Reshaping a nanobody against a GNAT family protein

Our target is a GNAT family protein from Actinomycetes: MTSARGGGLATRAVRTVADHAFREGLFRLELGHRVNNPASCGVATRAGFLPEGIERQKLAYGADRFDVELHARLATDPVPDGDLLLPIR

Our starting binder is a nanobody: QVQLVETGGGLVQPGGSLRLSCAASGFTFSDSLMGWARQVPGKGLEWVSYILSEDELDYQDSVKGRFTISRDNAKSTVYLQMNSLKPEDTAVYYCATIQDFEMSGGIRISWGQGTQVTVSS

Computed backbone of the complex, before any changes:
Amino acid sequence: MTSARGGGLATRAVRTVADHAFREGLFRLELGHRVNNPASCGVATRAGFLPEGIERQKLAYGADRFDVELHARLATDPVPDGDLLLPIR
Amino acid sequence: QVQLVETGGGLVQPGGSLRLSCAASGFTFSDSLMGWARQVPGKGLEWVSYILSEDELDYQDSVKGRFTISRDNAKSTVYLQMNSLKPEDTAVYYCATIQDFEMSGGIRISWGQGTQVTVSS
């Protein structure tokens, strides 16, 4: 029931990369997205990446610069369930 | 210097087939997640499929059973076989890779130029 709410393909792709990186011994992973991109924020959150703040004017597209919301996930964080609803467990 | 070059797009009738190819260079292909996303008019950009290995791949629900992703690590190429095409599959299809930054811990998505797929009578 719950995998469809935010368990879309993008979330699964990010989780797959994160799981692989942790298996290779990385401790901390970072994922950033533009502040005006709530879909990307949802993907990061459902993949278990917690918000850590705003990186001011980090991205450039032509003459425009955009703030980035930074998310991070640690090897010691709870593993997201296939449910993705909450880290209740 | 990641480079992703898509080929194989075109015009096809409903029910037809196309095979997209993406030649990759400038990174360690065999360790990277590869995928396809599409820009569908009115829906924005959406992922279609990804593959890390033959045992770690998945598809958007709307294309399961019709599209097949595969990769050839020796040729640094990822493929998308698209069968039973529908008008709603009309989009610009982009090859993509999701990489972790070596020891930086950052996740980066790199994109190709895109190839147009048009499904129309």
């Amino acid at each position: 029931m719950t995998s469809a709410r935010g368990g879309g393909l993008a979330t699964r792709a990010v989780r797959t990369v994160a799981d692989h990186a942790f298996r290779e011994g990385l401790f901390r992973l970072e994922l950033g997205h533009r502040v005006n991109n709530p879909a990307s924020c949802g993907v990061a959150t459902r993949a278990g990446f917690l918000p850590e703040g705003i990186e001011r004017q980090k991205l450039a597209y032509g003459a425009d610069r955009f703030d980035v919301e930074l998310h991070a996930r640690l090897a010691t964080d709870p593993v997201p369930d296939g449910d993705l609803l909450l880290p209740i467990r | 210097q990641v480079q992703l070059v898509e080929t194989g797009g075109g015009l096809v009738q409903p029910g037809g087939s196309l095979r997209l190819s993406c030649a990759a260079s400038g990174f360690t292909f065999s360790d990277s997640l590869m995928g396809w996303a599409r820009q569908v008019p009115g829906k924005g950009l959406e992922w279609v499929s990804y593959i890390l290995s033959e045992d770690e791949l998945d598809y958007q629900d709307s294309v399961k059973g019709r599209f097949t992703i595969s990769r050839d690590n020796a040729k640094s190429t990822v493929y998308l076989q698209m069968n039973s095409l529908k008008p709603e599959d009309t989009a610009v299809y982009y090859c993509a890779t999701i990489q972790d930054f070596e020891m930086s811990g950052g996740i980066r998505i790199s994109w190709g130029q895109g190839t147009q797929v048009t499904v129309s009578s």

Both chains are numbered sequentially, without an antibody numbering scheme. Every structure and outcome here is computed from models of the interface, not measured.

The site has two parts. A target helix running from Leu9 to Arg23 faces the binder's Leu33, Trp47, Ile98 and much of CDR2. Beside it, a target strand pairs with CDR3 through backbone hydrogen bonds at Glu30. We compare each mutant with the baseline, the best design so far.

We begin in CDR2 with E56P, and predicted affinity diminishes. Glu56 forms a salt bridge with the target's Arg23, which proline cannot do. The mutant has no reliable pose, so that explanation is an inference.

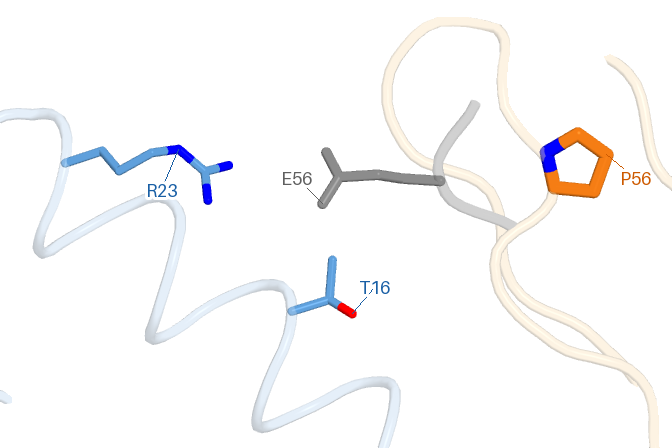
E56P is overlaid on the earlier pose near Thr16 and Arg23, with the old side chain gray, the new one orange and target residues blue. These views use one predicted model apiece and draw its polar contacts as dashes; a bond that most other predictions lack is treated as absent in the text.

With D58E in place, the binder is predicted to underperform the baseline. Asp58, also in CDR2, rests against the target's Leu9 and pairs with Arg12. Glutamate keeps the charge but yields no dependable pose, suggesting that reach matters too.

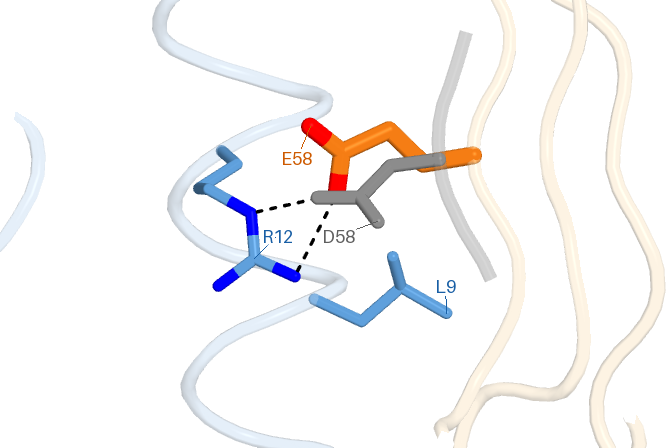
D58E is shown with the target's Leu9 and Arg12.

The Y50D complex is expected to be less tight than the baseline. This CDR2 tyrosine lies across the target's Leu9, Arg12, Ala13 and Thr16. The mutant's placement is uncertain, but a small, charged aspartate probably cannot cover that surface.

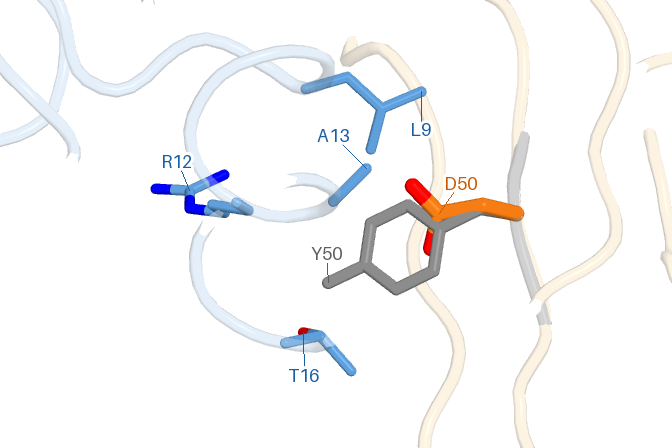
Y50D is overlaid on the earlier pose beside Leu9, Arg12, Ala13 and Thr16.

Moving to CDR3, I107L improves predicted affinity. Isoleucine touches the target's Leu31 and Phe49. Leucine trades Leu31 for Val17 and keeps the backbone bond to Glu30, while the pose shifts and the binder's Ile98 gains Val14. Moving the side chain's branch outward seems to seat the loop better against the helix. This becomes our baseline.

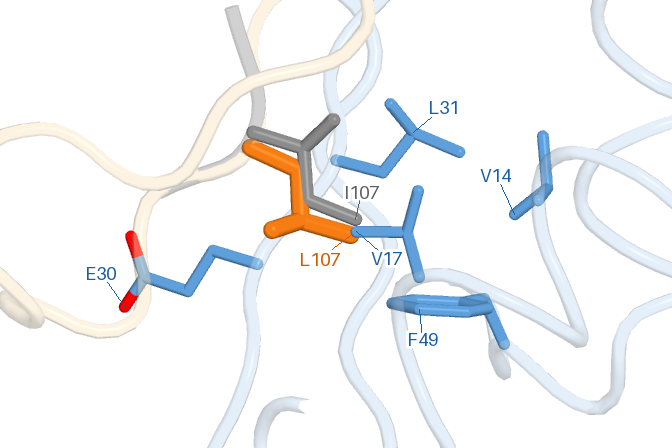
I107L is shown among the target's Val14, Val17, Glu30, Leu31 and Phe49.

With L57G, the modelled binder falls short of the baseline. Neither residue at this CDR2 position holds a steady target contact, so contacts do not explain the result. The pose shifts, perhaps because glycine loosens the loop.

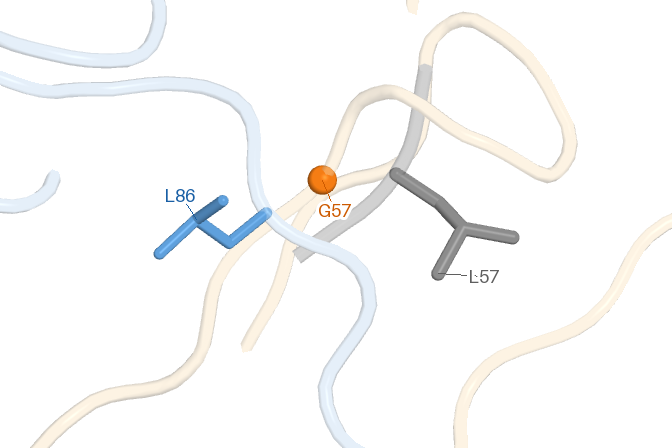
L57G is shown with the target's Leu86.

The I98S complex is predicted to be far weaker. Ile98, in CDR3, nestles against the target's Ala13, Val14 and Val17. Serine is small and polar, a poor partner for that hydrophobic patch, and no trustworthy pose emerges.

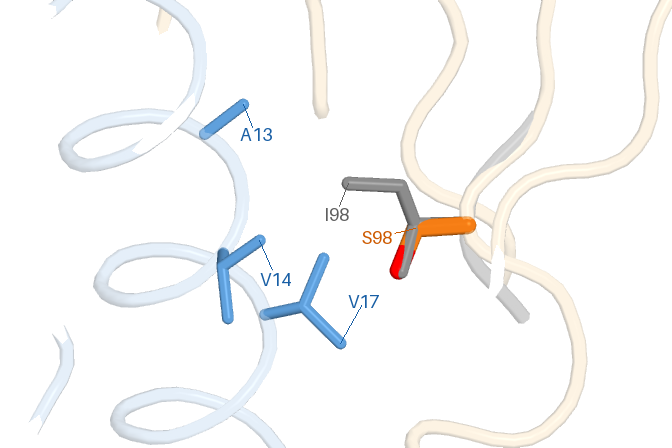
I98S is overlaid on the earlier pose near Ala13, Val14 and Val17.

For I98P, computed affinity drops sharply, again without a settled pose. Proline is nonpolar, but it constrains the backbone and probably cannot reach across the same patch.

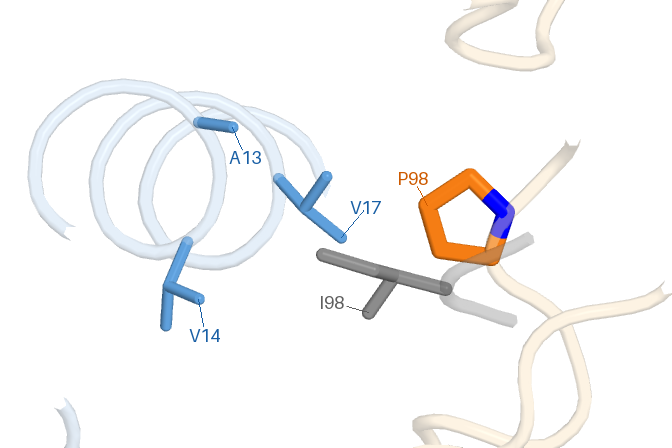
I98P is shown with the target's Ala13, Val14 and Val17.

With I98V, the binder is predicted to do far worse, and its placement is again uncertain. Valine is just one carbon shorter than isoleucine. Together, these three mutants suggest that the patch needs the full length of the hydrophobic side chain.

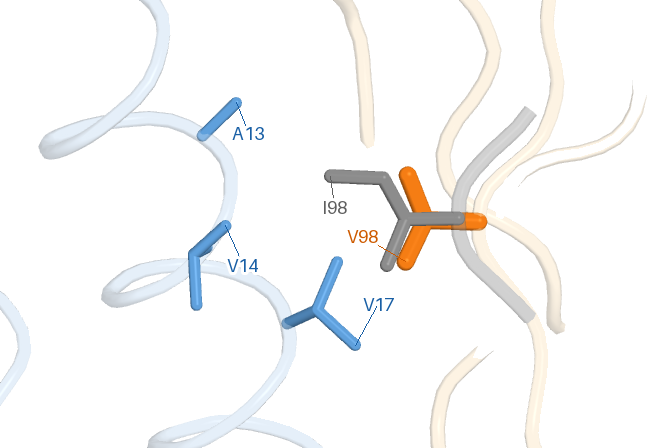
I98V is shown beside the target's Ala13, Val14 and Val17.

The D55E/G106R complex is expected to bind more tightly than the baseline. Position 55, in CDR2, has no steady target contact before or after, and position 106, in CDR3, only grazes the target's Glu30 either way. Arginine near a glutamate is appealing, but the contacts do not explain the gain, and we cannot credit either substitution alone. Both are carried forward.

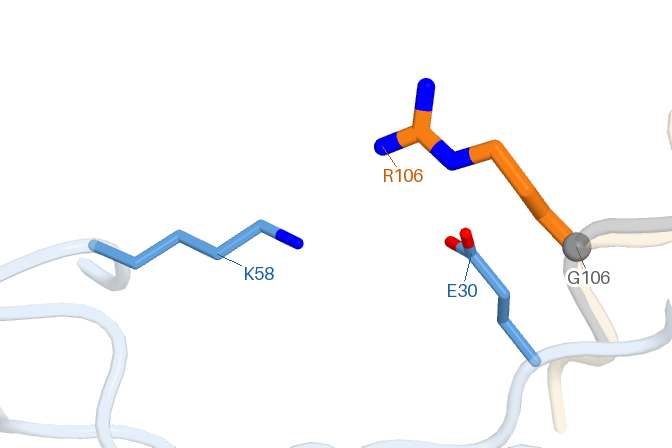
G106R is shown near the target's Glu30 and Lys58.

Next comes D100L, and predicted affinity improves greatly. In CDR3, aspartate hardly reaches the target's Leu26, whereas leucine packs against both Leu26 and Ala21. Replacing a charge with a hydrocarbon at this nonpolar spot plausibly drives the gain. The binder's Glu102 now touches Leu26 too, and Arg106 forms a salt bridge with Glu30, although Leu107 loses Phe49. We adopt this as the baseline.

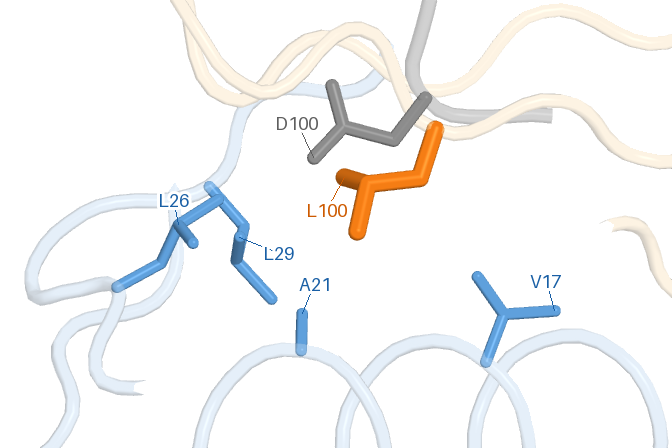
D100L is shown among the target's Val17, Ala21, Leu26 and Leu29.

With Y59V/G105N, the binder is predicted to trail the baseline. Position 59, in CDR2, only brushes the target's Leu9 and Arg12 in both designs. In CDR3, Asn105 keeps glycine's backbone bond to Glu30 and adds a hydrogen bond to the Arg28 backbone. Leu107 regains Phe49, but Leu100 loses Ala21 and Glu102 loses Leu26. That lost packing may outweigh the new bond, though neither substitution is isolated.

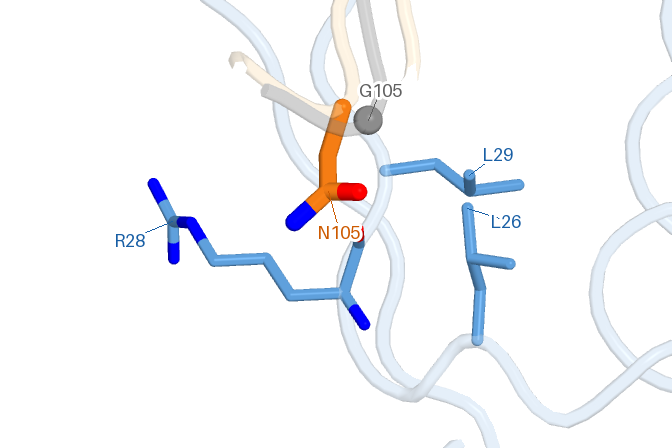
G105N is shown with the target's Leu26, Arg28 and Leu29.

The Y50M complex is far less tight in the prediction. Methionine keeps the target's Leu9 and Ala13 and reaches Leu85, but gives up Arg12 and Thr16, including tyrosine's hydrogen bond to Thr16. The binder's Leu33 and Leu52 lose Thr16 as well, and new hydrogen bonds to the target's His20 and Leu86 do not compensate. As with aspartate, the broad ring and its hydroxyl seem to be missed.

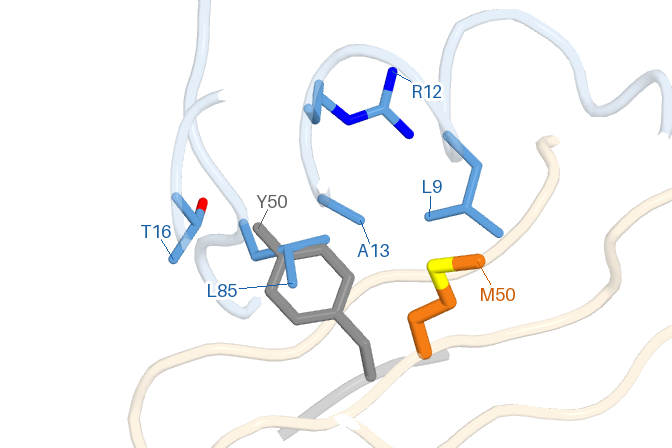
Y50M is shown with the target's Leu9, Arg12, Ala13, Thr16 and Leu85.

For L107H, modelled affinity falls steeply. Leucine touches the target's Val17 and bonds through its backbone to Glu30; histidine instead lies against Leu31 and Gly32, hydrogen bonding to the Gly32 backbone. The pose shifts: the binder's Ile98 loses Ala13 and Val14, and Leu100 trades Ala21 for Val17 and Ala18. The polar ring apparently pulls CDR3 out of register.

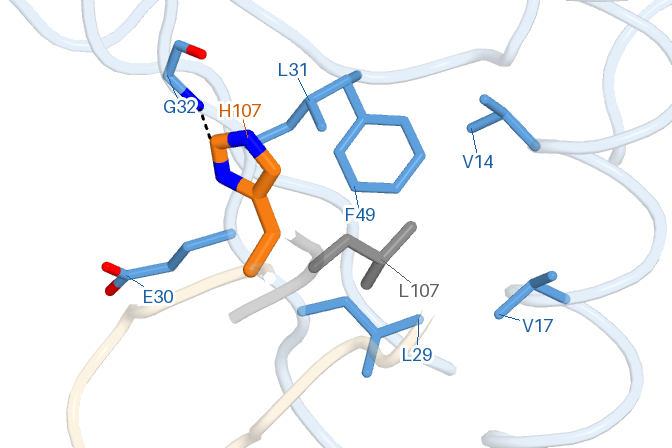
L107H is shown with target residues including Val17, Glu30, Leu31 and Gly32.

With L52F, the binder is predicted to roughly match the baseline. Both side chains at this CDR2 position rest on the target's Thr16 and His20, so there seems to be room for a ring but no reward. We keep leucine.

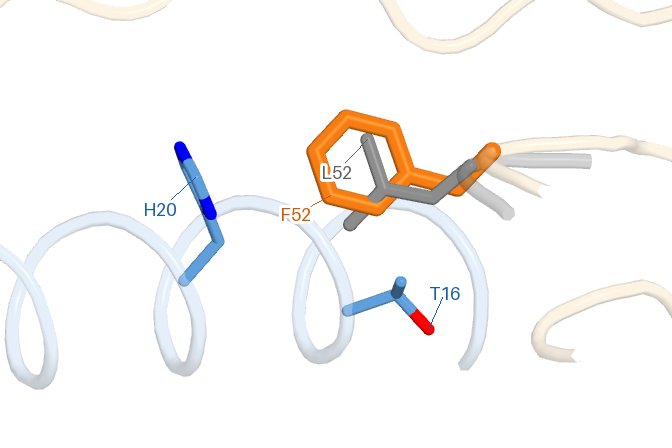
L52F is shown against the target's Thr16 and His20.

The L33I/G105S complex is expected to bind far less tightly. In CDR1, isoleucine keeps leucine's contacts with the target's Ala13, Thr16 and Val17. Ser105, like asparagine, keeps the Glu30 bond and adds one to the Arg28 backbone. Leu107 regains Phe49, but Tyr50 loses its hold on Thr16 and Leu52 loses His20. The fit along the helix seems disturbed, by either substitution or both.

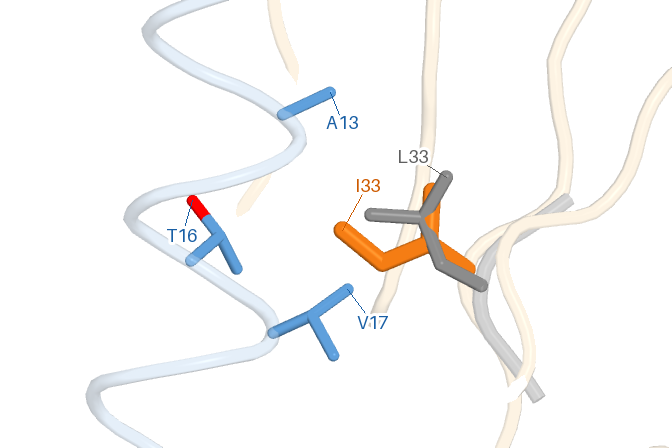
L33I is shown with the target's Ala13, Thr16 and Val17.

Taking L33F alone, predicted affinity diminishes greatly. Phenylalanine touches the same three helix residues as leucine, so the contacts leave the loss unexplained. The ring may simply be too bulky here.

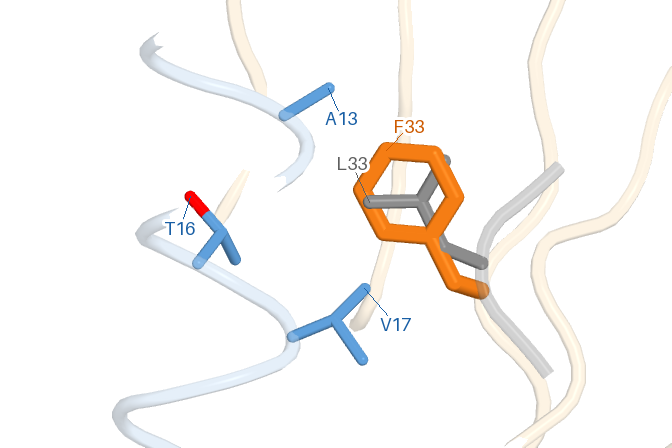
L33F is shown against the target's Ala13, Thr16 and Val17.

With L33F/S104G, the modelled binder falls far below the baseline. Position 104, in CDR3, only skims the target's Arg28 and Glu30 as either residue. Phe33 and Leu52 lose Thr16, Leu107 trades Val17 for Phe49, and Tyr50 gains Leu85. Since L33F alone is already costly, we learn only that glycine does not rescue it.

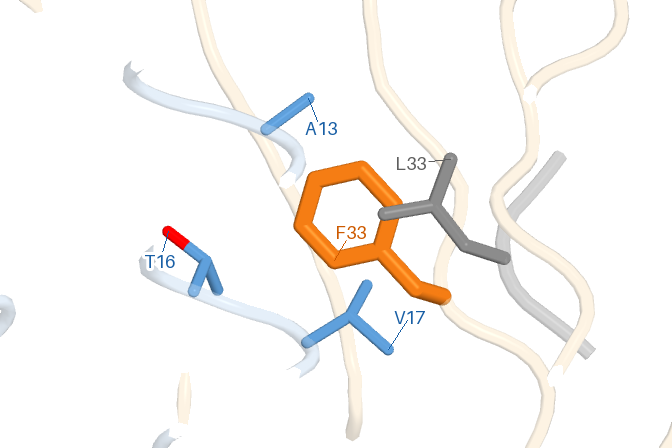
L33F, from the double mutant, is shown with the target's Ala13, Thr16 and Val17.

The D58Y complex is predicted to be weaker than the baseline. Tyrosine lies against the target's Arg12 but forfeits the salt bridge and the Leu9 contact. Taken with D58E, this suggests a preference for a short acidic side chain.

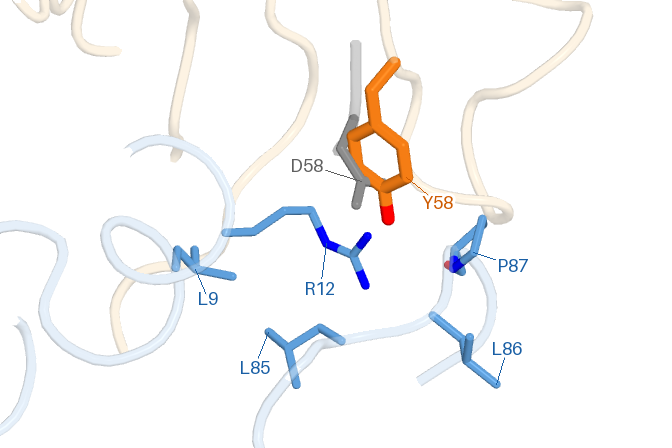
D58Y is shown with the target's Leu9, Arg12, Leu85, Leu86 and Pro87.

For L33E, computed affinity declines. Glutamate still touches the target's Ala13, Thr16 and Val17, while the binder's Glu102 loses Leu26. A charge on this largely nonpolar surface is probably unwelcome, yet it costs less than phenylalanine, hinting that shape matters as well as polarity.

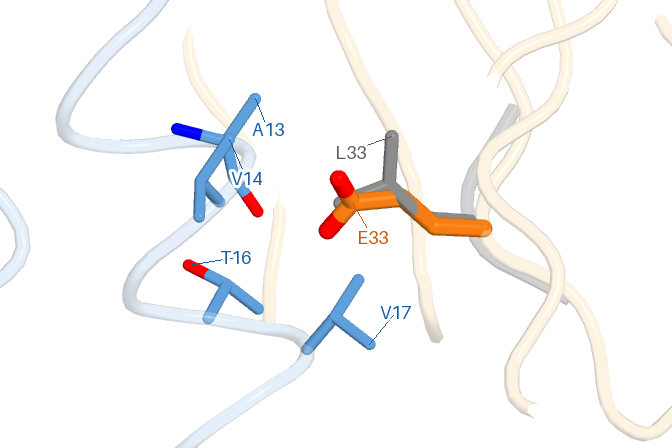
L33E is shown with the target's Ala13, Val14, Thr16 and Val17.

Our best design is therefore D55E/D100L/G106R/I107L, with a confidently modelled interface and predicted binding far better than at the start: QVQLVETGGGLVQPGGSLRLSCAASGFTFSDSLMGWARQVPGKGLEWVSYILSEEELDYQDSVKGRFTISRDNAKSTVYLQMNSLKPEDTAVYYCATIQLFEMSGRLRISWGQGTQVTVSS

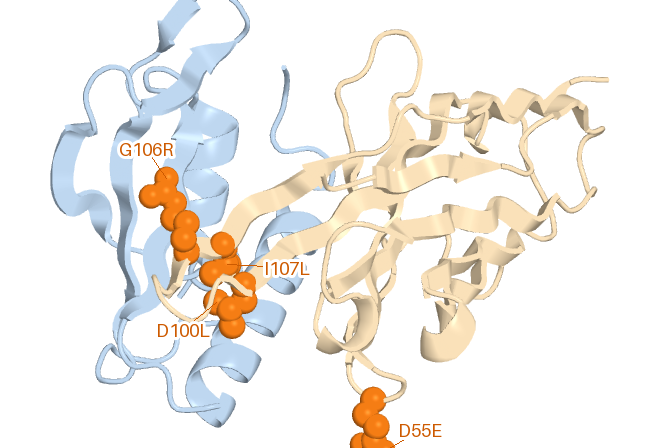
The final complex shows the target in pale blue, the binder in pale orange and the changed side chains as orange spheres.

So what does this target want? The predictions favor closely fitted hydrophobic side chains along its helix: the binder's Leu33, Ile98 and Leu107 around Val17, Leu100 against Ala21 and Leu26, and Trp47 by Leu9 and Ala10. They favor tyrosine at 50, covering the helix and bonding to Thr16, while 52 accepts leucine or phenylalanine.

Around that core, they favor Glu56 facing the target's Arg23, Asp58 facing Arg12, and backbone bonds from Gly105 and Leu107 to Glu30. Arg106 pairs with the target's Glu30 and Glu55, though it also sits near Lys58 and its own contribution is untested.

The predictions argue against shortening 98, a ring at 33, histidine at 107, glycine at 57, and charges on the nonpolar patches. In these models, an added hydrogen bond does not make up for disturbed packing on the helix.